# Substitutions in a minibinder against bacterial hypoxanthine phosphoribosyltransferase

The binder covers a strand near the N-terminus of bacterial hypoxanthine phosphoribosyltransferase, the charged helix that follows it, and a neighbouring stretch from near the C-terminus. The binder is a 72-residue miniprotein. All structures and binding effects described here come from computation, and none has been measured.

Target sequence: MDKLIFFPKETIEKRIQEIALQIQKDYIGKKFLLLGVLNGAYMFVADLSRVLWEHGCRNFEVDFVGISSYGVGIKSSKKPKLTKDISIDIANRHVLIVEDIIETGFTLQYVYDLLKRRNPLSLKTIVLLSKPEKKQIKRIPEYVGFEVSGNTWVEGYGLDTGGLGRGSPDIFKRNNMD

Starting binder sequence: QSNEPRYFSREEIEQLVREVVEEEGAGGISEEKFQLIVEEQMEIQKQLKGLKPFTRTENKRIIRRNLEIVLQ

Computed backbone of the complex, before any changes:
Amino acid sequence: MDKLIFFPKETIEKRIQEIALQIQKDYIGKKFLLLGVLNGAYMFVADLSRVLWEHGCRNFEVDFVGISSYGVGIKSSKKPKLTKDISIDIANRHVLIVEDIIETGFTLQYVYDLLKRRNPLSLKTIVLLSKPEKKQIKRIPEYVGFEVSGNTWVEGYGLDTGGLGRGSPDIFKRNNMD
Amino acid sequence: QSNEPRYFSREEIEQLVREVVEEEGAGGISEEKFQLIVEEQMEIQKQLKGLKPFTRTENKRIIRRNLEIVLQ
Repeated sequence: MDKLIFFPKETIEKRIQEIALQIQKDYIGKKFLLLGVLNGAYMFVADLSRVLWEHGCRNFEVDFVGISSYGVGIKSSKKPKLTKDISIDIANRHVLIVEDIIETGFTLQYVYDLLKRRNPLSLKTIVLLSKPEKKQIKRIPEYVGFEVSGNTWVEGYGLDTGGLGRGSPDIFKRNNMD
Repeated sequence: QSNEPRYFSREEIEQLVREVVEEEGAGGISEEKFQLIVEEQMEIQKQLKGLKPFTRTENKRIIRRNLEIVLQ
């Protein structure tokens, strides 16, 4: 029944600040691409890019890929579908994939494999939320914001329930979202 | 009283929640809902392990947002 704030915007901001410093260190002297996975990552990309800019890390481009799955199942096994491809040529570019949440990891693996074939100079991943109990792939994101219990349904900050809730600056929780 | 960032004990979080409830005129809140807000604020603070903790003012701001949710 009740939703409560699980990650307030203030917590999200503090973690993004910390991650942005790590990215700035790791990408010293490198031009790179922040590549957001729509729709869920749109807020995270926007905030991460602004924080990087404020820290003086400005040698980056921003682009997006659209990924969806058919069906709205709690236990979805649908294959990811590319609904919007990137517009930037990534051959010989440093690419940082930005995801909102990784559960099973199939979306991340799909995007990674799609982009790897385009010969980027490097290809790394940042996720805001990880459900490690649900993970079914070997790839480990290089940057993880927070770990969340597999039983916890989350909404807000780009994450939706039935298409709604993405605009909240806070992440809310509901337990046992099968 | 200082507004420095720090970790608050459960008793201190309970006091902050009482202050917010009084400030918002929500004295009729059930004990169950009160404790729900306290427990959530303790969990929010736990999430900051390794990060700069919240000030008193920041904790109260977050508590106020959860109080508004609970009263709906």

The binder's second and third helices lie against the target segment from Leu4 to Pro8, and the third also reaches target Asp170 and Phe172. The loop between them rests on target Glu10, Thr11, Lys14, Arg15 and Glu18. Each mutant is compared with the incumbent, the best design up to that point. Residues not marked as the target's belong to the binder.

## P53Y

The prediction suggests that P53Y leaves affinity for the target lower. Pro53, in the loop, only grazes target Lys14, and tyrosine does no more. Elsewhere, Gln47 loses its hydrogen bond to the backbone of target Phe6. Proline restricts backbone motion, so it may serve to shape the loop and position its neighbours. The starting design remains the incumbent.

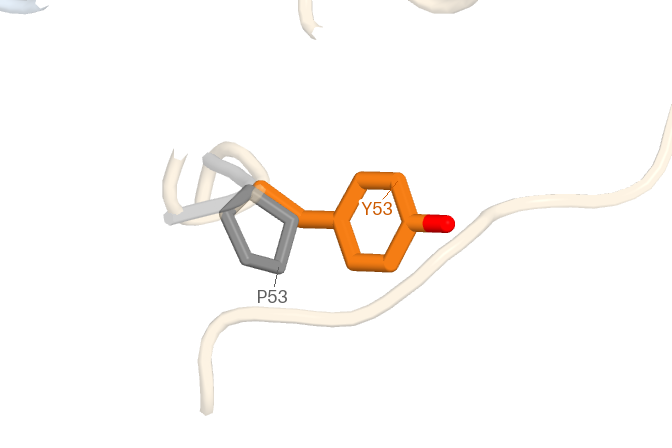
P53Y is shown with the old side chain gray and the new one orange; target residues, blue in close-ups, are too distant to be drawn here. Dashes in these pictures mark polar contacts in a single prediction; only those that persist from model to model count as bonds in the text.

## F54W+R61Q

For the modelled complex, F54W+R61Q is an affinity-reducing change. Loop residue Phe54 lies against target Glu10, Thr11 and Lys14, whereas tryptophan meets target Pro8 and Thr11. In the third helix, Gln61 gives up the marginal contact of Arg61 with target Glu10. Ile44 and Ile69 gain packing, but the Gln47 hydrogen bond disappears. The larger ring may fit the target helix less well, although the two substitutions are not separated here. Neither is kept.

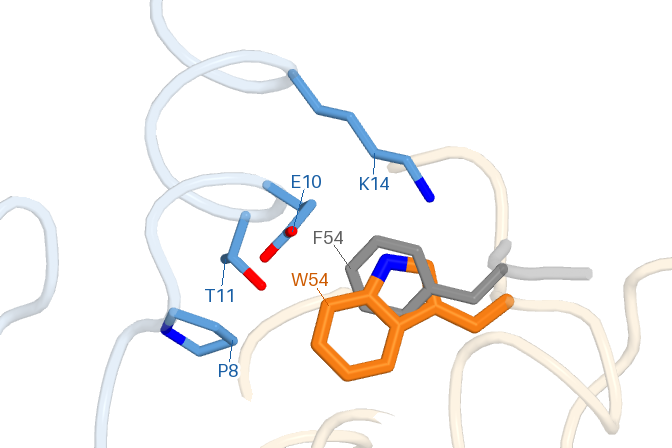
F54W is shown with target Pro8, Glu10, Thr11 and Lys14.

## F54Y

F54Y appears to impair predicted binding. Tyrosine keeps the contact with target Lys14 and forms hydrogen bonds to target Thr11, including its backbone, but no longer rests on target Glu10. Gln47 again loses its bond to target Phe6. A hydroxyl must shed water to enter an interface, and the new bonds may not repay that cost. Phe54 stays.

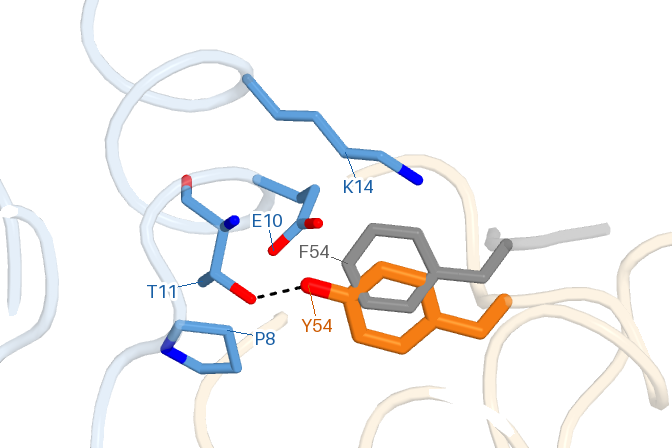
F54Y is shown beside target Pro8, Glu10, Thr11 and Lys14.

## N66A

Per the model, binding after N66A moves upward relative to the incumbent. Asn66, in the third helix, contacts target Leu4 and Ile5 and hydrogen-bonds to the latter's backbone. Alanine only brushes target Ile5, and Glu40 now bonds to that backbone, giving up its salt bridge with target Lys173. The Pro53 backbone gains a hydrogen bond to target Lys14, while Arg65 loses its salt bridge with target Glu10. A smaller side chain plausibly lets the helices settle better against the strand. This mutant becomes the incumbent.

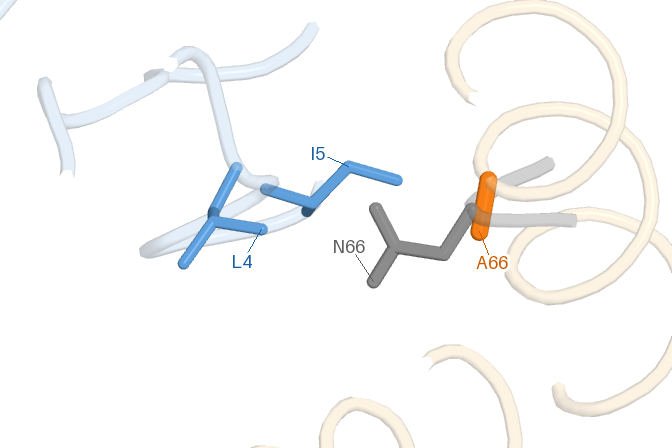
N66A is shown with target Leu4 and Ile5.

## R61K+I69Q

The R61K+I69Q mutant is expected to bind less avidly than the incumbent. Both positions lie in the third helix. In the incumbent, Arg61 forms salt bridges with target Glu10 and Asp170, whereas lysine holds no lasting contact despite its equal charge. Ile69 covers target Ile5 and Phe172, and the polar glutamine retains only the latter. Either the lost ion pairs or the reduced hydrophobic cover could be responsible. The pair is discarded.

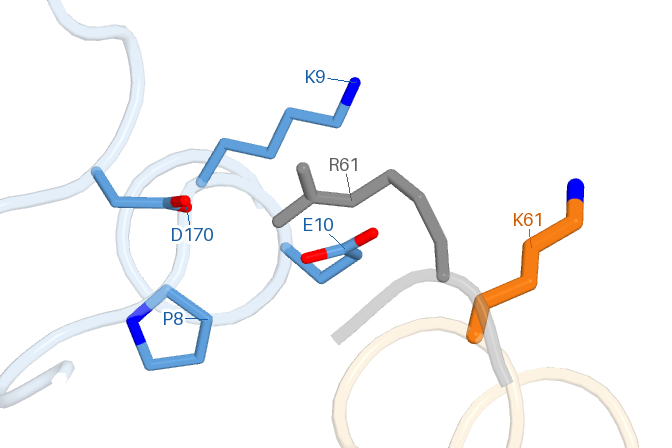
R61K is shown with target Pro8, Lys9, Glu10 and Asp170.

## Q47R+A66G

Q47R+A66G boosts computed affinity for the target. In the second helix, Arg47 preserves glutamine's hydrogen bond to the backbone of target Phe6 and extends its packing from target Phe7 alone to both phenylalanines. Arginine's long aliphatic stem and hydrogen-donating tip seem suited to this double role. Gly66, like alanine, hardly reaches target Ile5, and Arg65 recovers its salt bridge with target Glu10. The gain cannot be assigned to either substitution, and both enter the new incumbent.

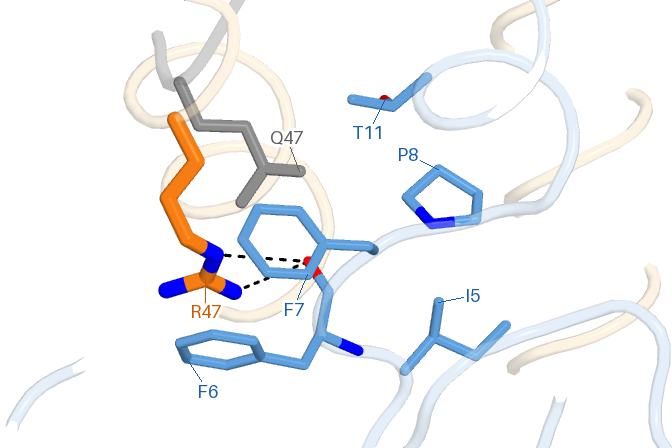
Q47R is shown with target Ile5, Phe6, Phe7, Pro8 and Thr11.

## E32K+K49E

It would seem that E32K+K49E leaves predicted affinity about where it was. Neither position 32 in the second helix nor position 49 in the loop makes a persistent target contact before or after, which probably explains why the charge reversals are tolerated. Elsewhere, contacts form with target Lys14, while the salt bridge between Arg65 and target Glu10 lapses. The incumbent is unchanged.

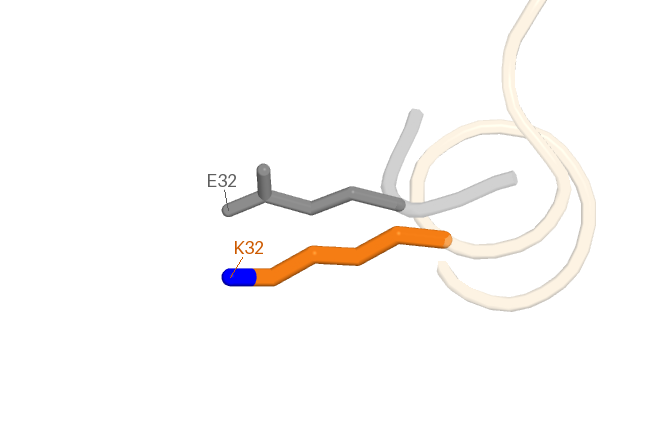
E32K is shown with no target residue near enough to be drawn.

## E32K+I69L

In the computed complex, E32K+I69L is a strongly affinity-reducing change. In the incumbent, Glu32 has no stable target contact and Ile69 sits against target Ile5 and Phe172. The mutant cannot be placed reliably on the target, so contacts do not explain the loss, and leucine alone cannot be blamed. The pair is not adopted.

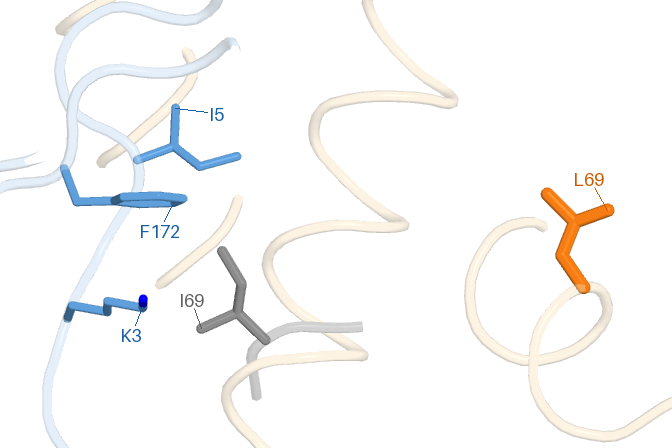
I69L is laid onto the earlier design's pose, with target Lys3, Ile5 and Phe172.

## L51I+P53A

L51I+P53A appears to impair modelled binding severely. Leu51 reaches from the loop across target Lys14, Arg15 and Glu18, whose carbon stems offer a nonpolar surface despite their charged ends. Isoleucine replaces this packing with a backbone hydrogen bond to target Lys14, and Ala53 loses proline's faint contact. The binder shifts, and both Lys52 and Phe54 release target Lys14. Branching close to the backbone at position 51, a looser loop without proline, or both may be the cause. The incumbent stands.

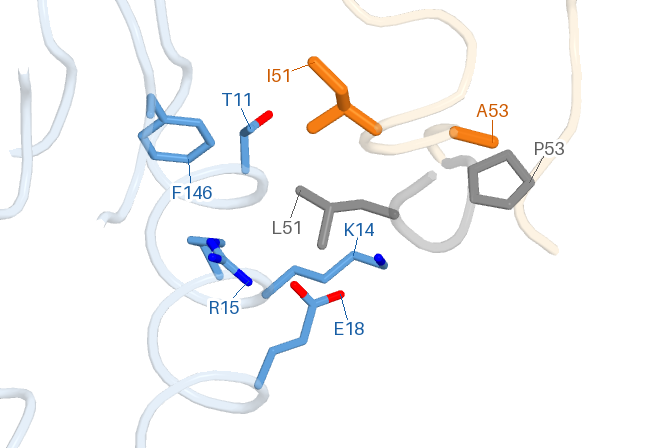
L51I+P53A is shown with target Thr11, Lys14, Arg15, Glu18 and Phe146.

## R47I+F54Q

Per the model, binding after R47I+F54Q moves sharply downward. No dependable bound arrangement emerges, so only the old contacts offer an explanation. The isoleucine side chain cannot reproduce the hydrogen bond from Arg47 to target Phe6, and glutamine lacks the ring that Phe54 lays against target Glu10 and Lys14. The pair may therefore weaken two anchors at once, and it is dropped.

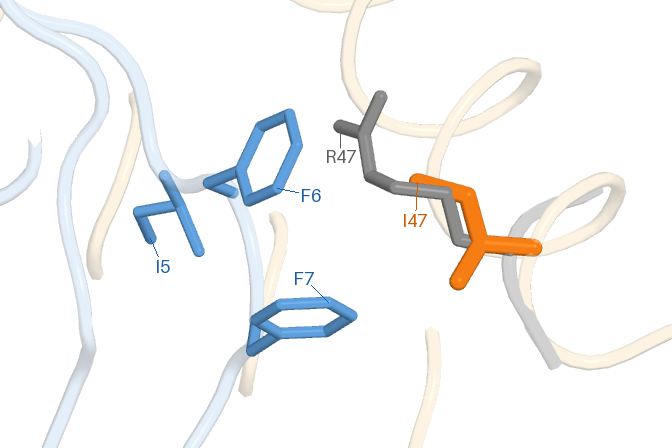
R47I is superimposed on the earlier design's pose, with target Ile5, Phe6 and Phe7.

## R47W+E58D

The R47W+E58D mutant is predicted to bind far less avidly than the incumbent. Its placement on the target is too uncertain to define new contacts. Glu58, in the third helix, only skims target Lys14, whereas Arg47 engages target Phe6 and Phe7. A rigid, bulky indole may be unable to follow arginine's path to the target backbone, but aspartate also favors helices less than glutamate and could contribute. Neither is carried forward.

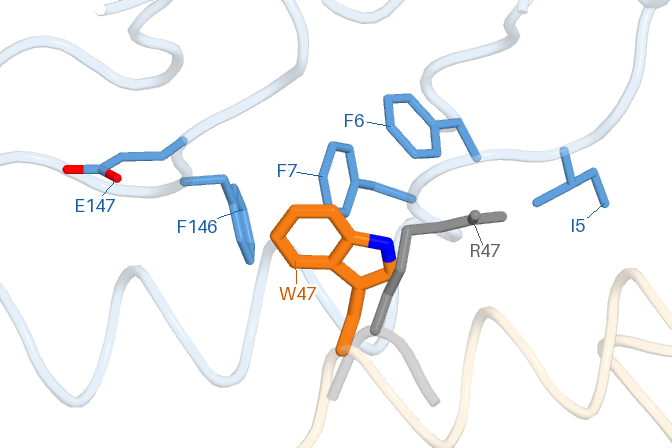
R47W is shown with target Ile5, Phe6, Phe7, Phe146 and Glu147.

## L48M+G66T

L48M+G66T leaves computed affinity essentially intact. Leu48, in the second helix, contacts target Thr11, and the longer methionine also reaches target Lys14. Meanwhile, the Lys52 backbone loses its hydrogen bond to that same lysine, so gain and loss may cancel. Thr66 has only the glancing contact with target Ile5 that glycine has, suggesting room for a modest side chain. The incumbent retains Leu48 and Gly66.

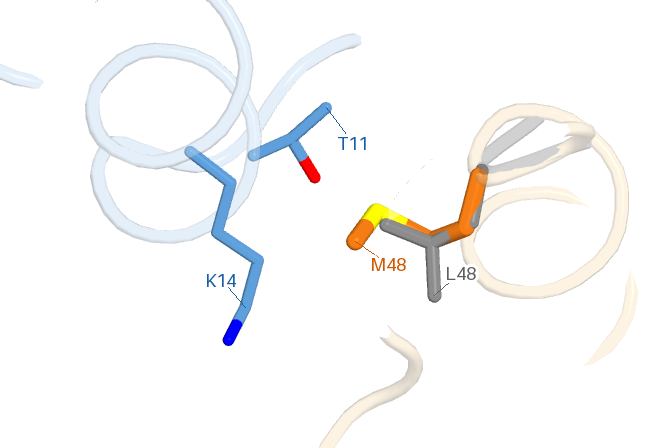
L48M is shown with target Thr11 and Lys14.

## R47N+L51V

It would seem that R47N+L51V leaves predicted affinity much lower. Asn47 still touches target Phe7 but loses both the packing and the backbone hydrogen bond at target Phe6. Val51 keeps target Lys14 but no longer reaches target Arg15 or Glu18. Glu43 picks up contacts with target Phe6 and Lys173, evidently without making up the difference. Both replacements may simply be too short, and the incumbent is kept.

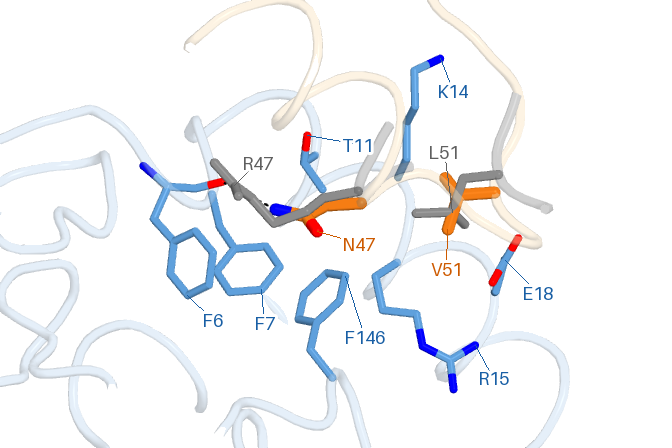
R47N+L51V is shown with target Phe6, Phe7, Thr11, Lys14, Arg15, Glu18 and Phe146.

## E40S+I69L

For the modelled complex, E40S+I69L is an affinity-enhancing change. Glu40, in the second helix, lies on target Leu4 and Ile5 and bonds to the latter's backbone, while serine scarcely meets either. Leu69 keeps isoleucine's contacts with target Ile5 and Phe172 and adds target Leu4. Withdrawing a carboxylate from this nonpolar patch while extending its hydrocarbon cover may be favorable. Because I69L fares very poorly alongside E32K, its effect may depend on context, and neither substitution earns the credit alone. The mutant becomes the incumbent.

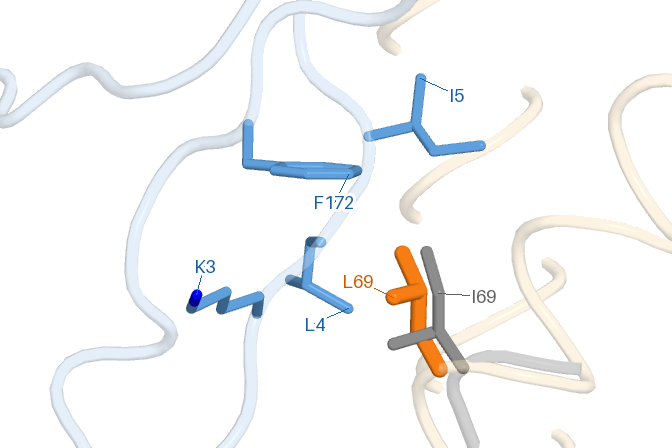
I69L is shown with target Lys3, Leu4, Ile5 and Phe172.

## P53Y+G66M

P53Y+G66M appears to impair predicted binding greatly. Pro53 and Gly66 make only slight contact with target Lys14 and Ile5, respectively, and the mutant yields no trustworthy docked structure. P53Y is already unfavorable on its own in the starting design, and methionine may additionally crowd the target strand where shorter residues fit. Both substitutions are rejected.

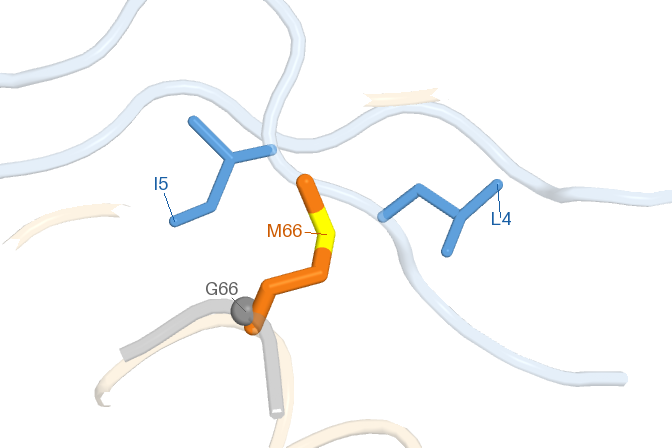
G66M is shown with target Leu4 and Ile5.

## R47Y+R61Y

By the model's estimate, binding after R47Y+R61Y moves downward. Tyr47 keeps the packing against target Phe6 and Phe7, adds target Val148, and removes a positive charge from beside target Lys173, which now pairs with Glu43. However, it lacks arginine's hydrogen bond to the backbone of target Phe6. Position 61 only grazes target Glu10 with either side chain, so the missing bond is a plausible, though not isolated, cause. The incumbent stays.

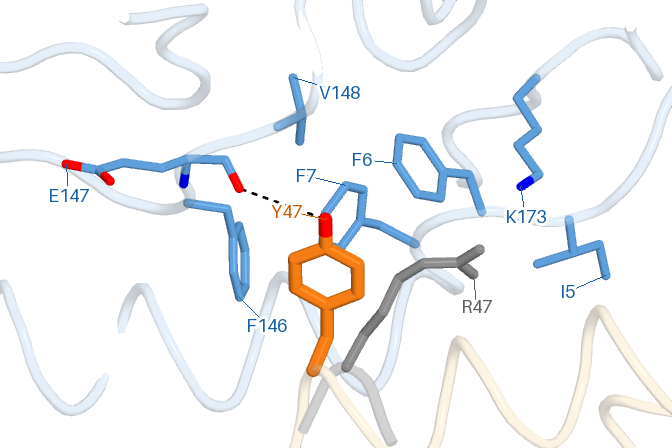
R47Y is shown with target Ile5, Phe6, Phe7, Phe146, Glu147, Val148 and Lys173.

## E40S+Q47R+N66G+I69L

The best design overall carries E40S+Q47R+N66G+I69L, with position 66 reaching glycine by way of alanine. It is predicted to bind far better than the starting design, and its interface is modelled with confidence.

Final binder sequence: QSNEPRYFSREEIEQLVREVVEEEGAGGISEEKFQLIVESQMEIQKRLKGLKPFTRTENKRIIRRGLELVLQ

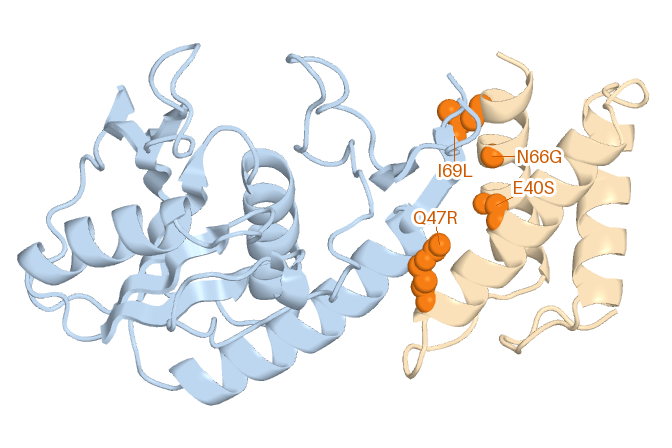
The final complex is shown with the target pale blue, the binder pale orange, and side chains that differ from the start as orange spheres.

Along the target strand, the predictions favor nonpolar cover anchored by a hydrogen bond. Leu36, Ile44, Ile62 and Leu69 together cover target Leu4, Ile5, Pro8 and Phe172. Position 47 is best served by a long, flexible donor, arginine in the best design, that reaches the backbone of target Phe6. Small residues are favored at position 66 and, in combination with Leu69, at position 40, even though they make little contact themselves.

Along the target helix, the predictions favor leucine at 51 and phenylalanine at 54 lying on the stems of charged side chains, with proline retained at 53. Position 48 accepts leucine or methionine against target Thr11, and Arg65 supplies a positive partner for target Glu10 and Asp170.

The predictions disfavor tyrosine at 53 or 54 as single substitutions. Paired substitutions, which are less conclusive, also argue against shorter or aromatic residues at 47, β-branched residues at 51, tryptophan or glutamine at 54, a long side chain at 66 and a polar one at 69.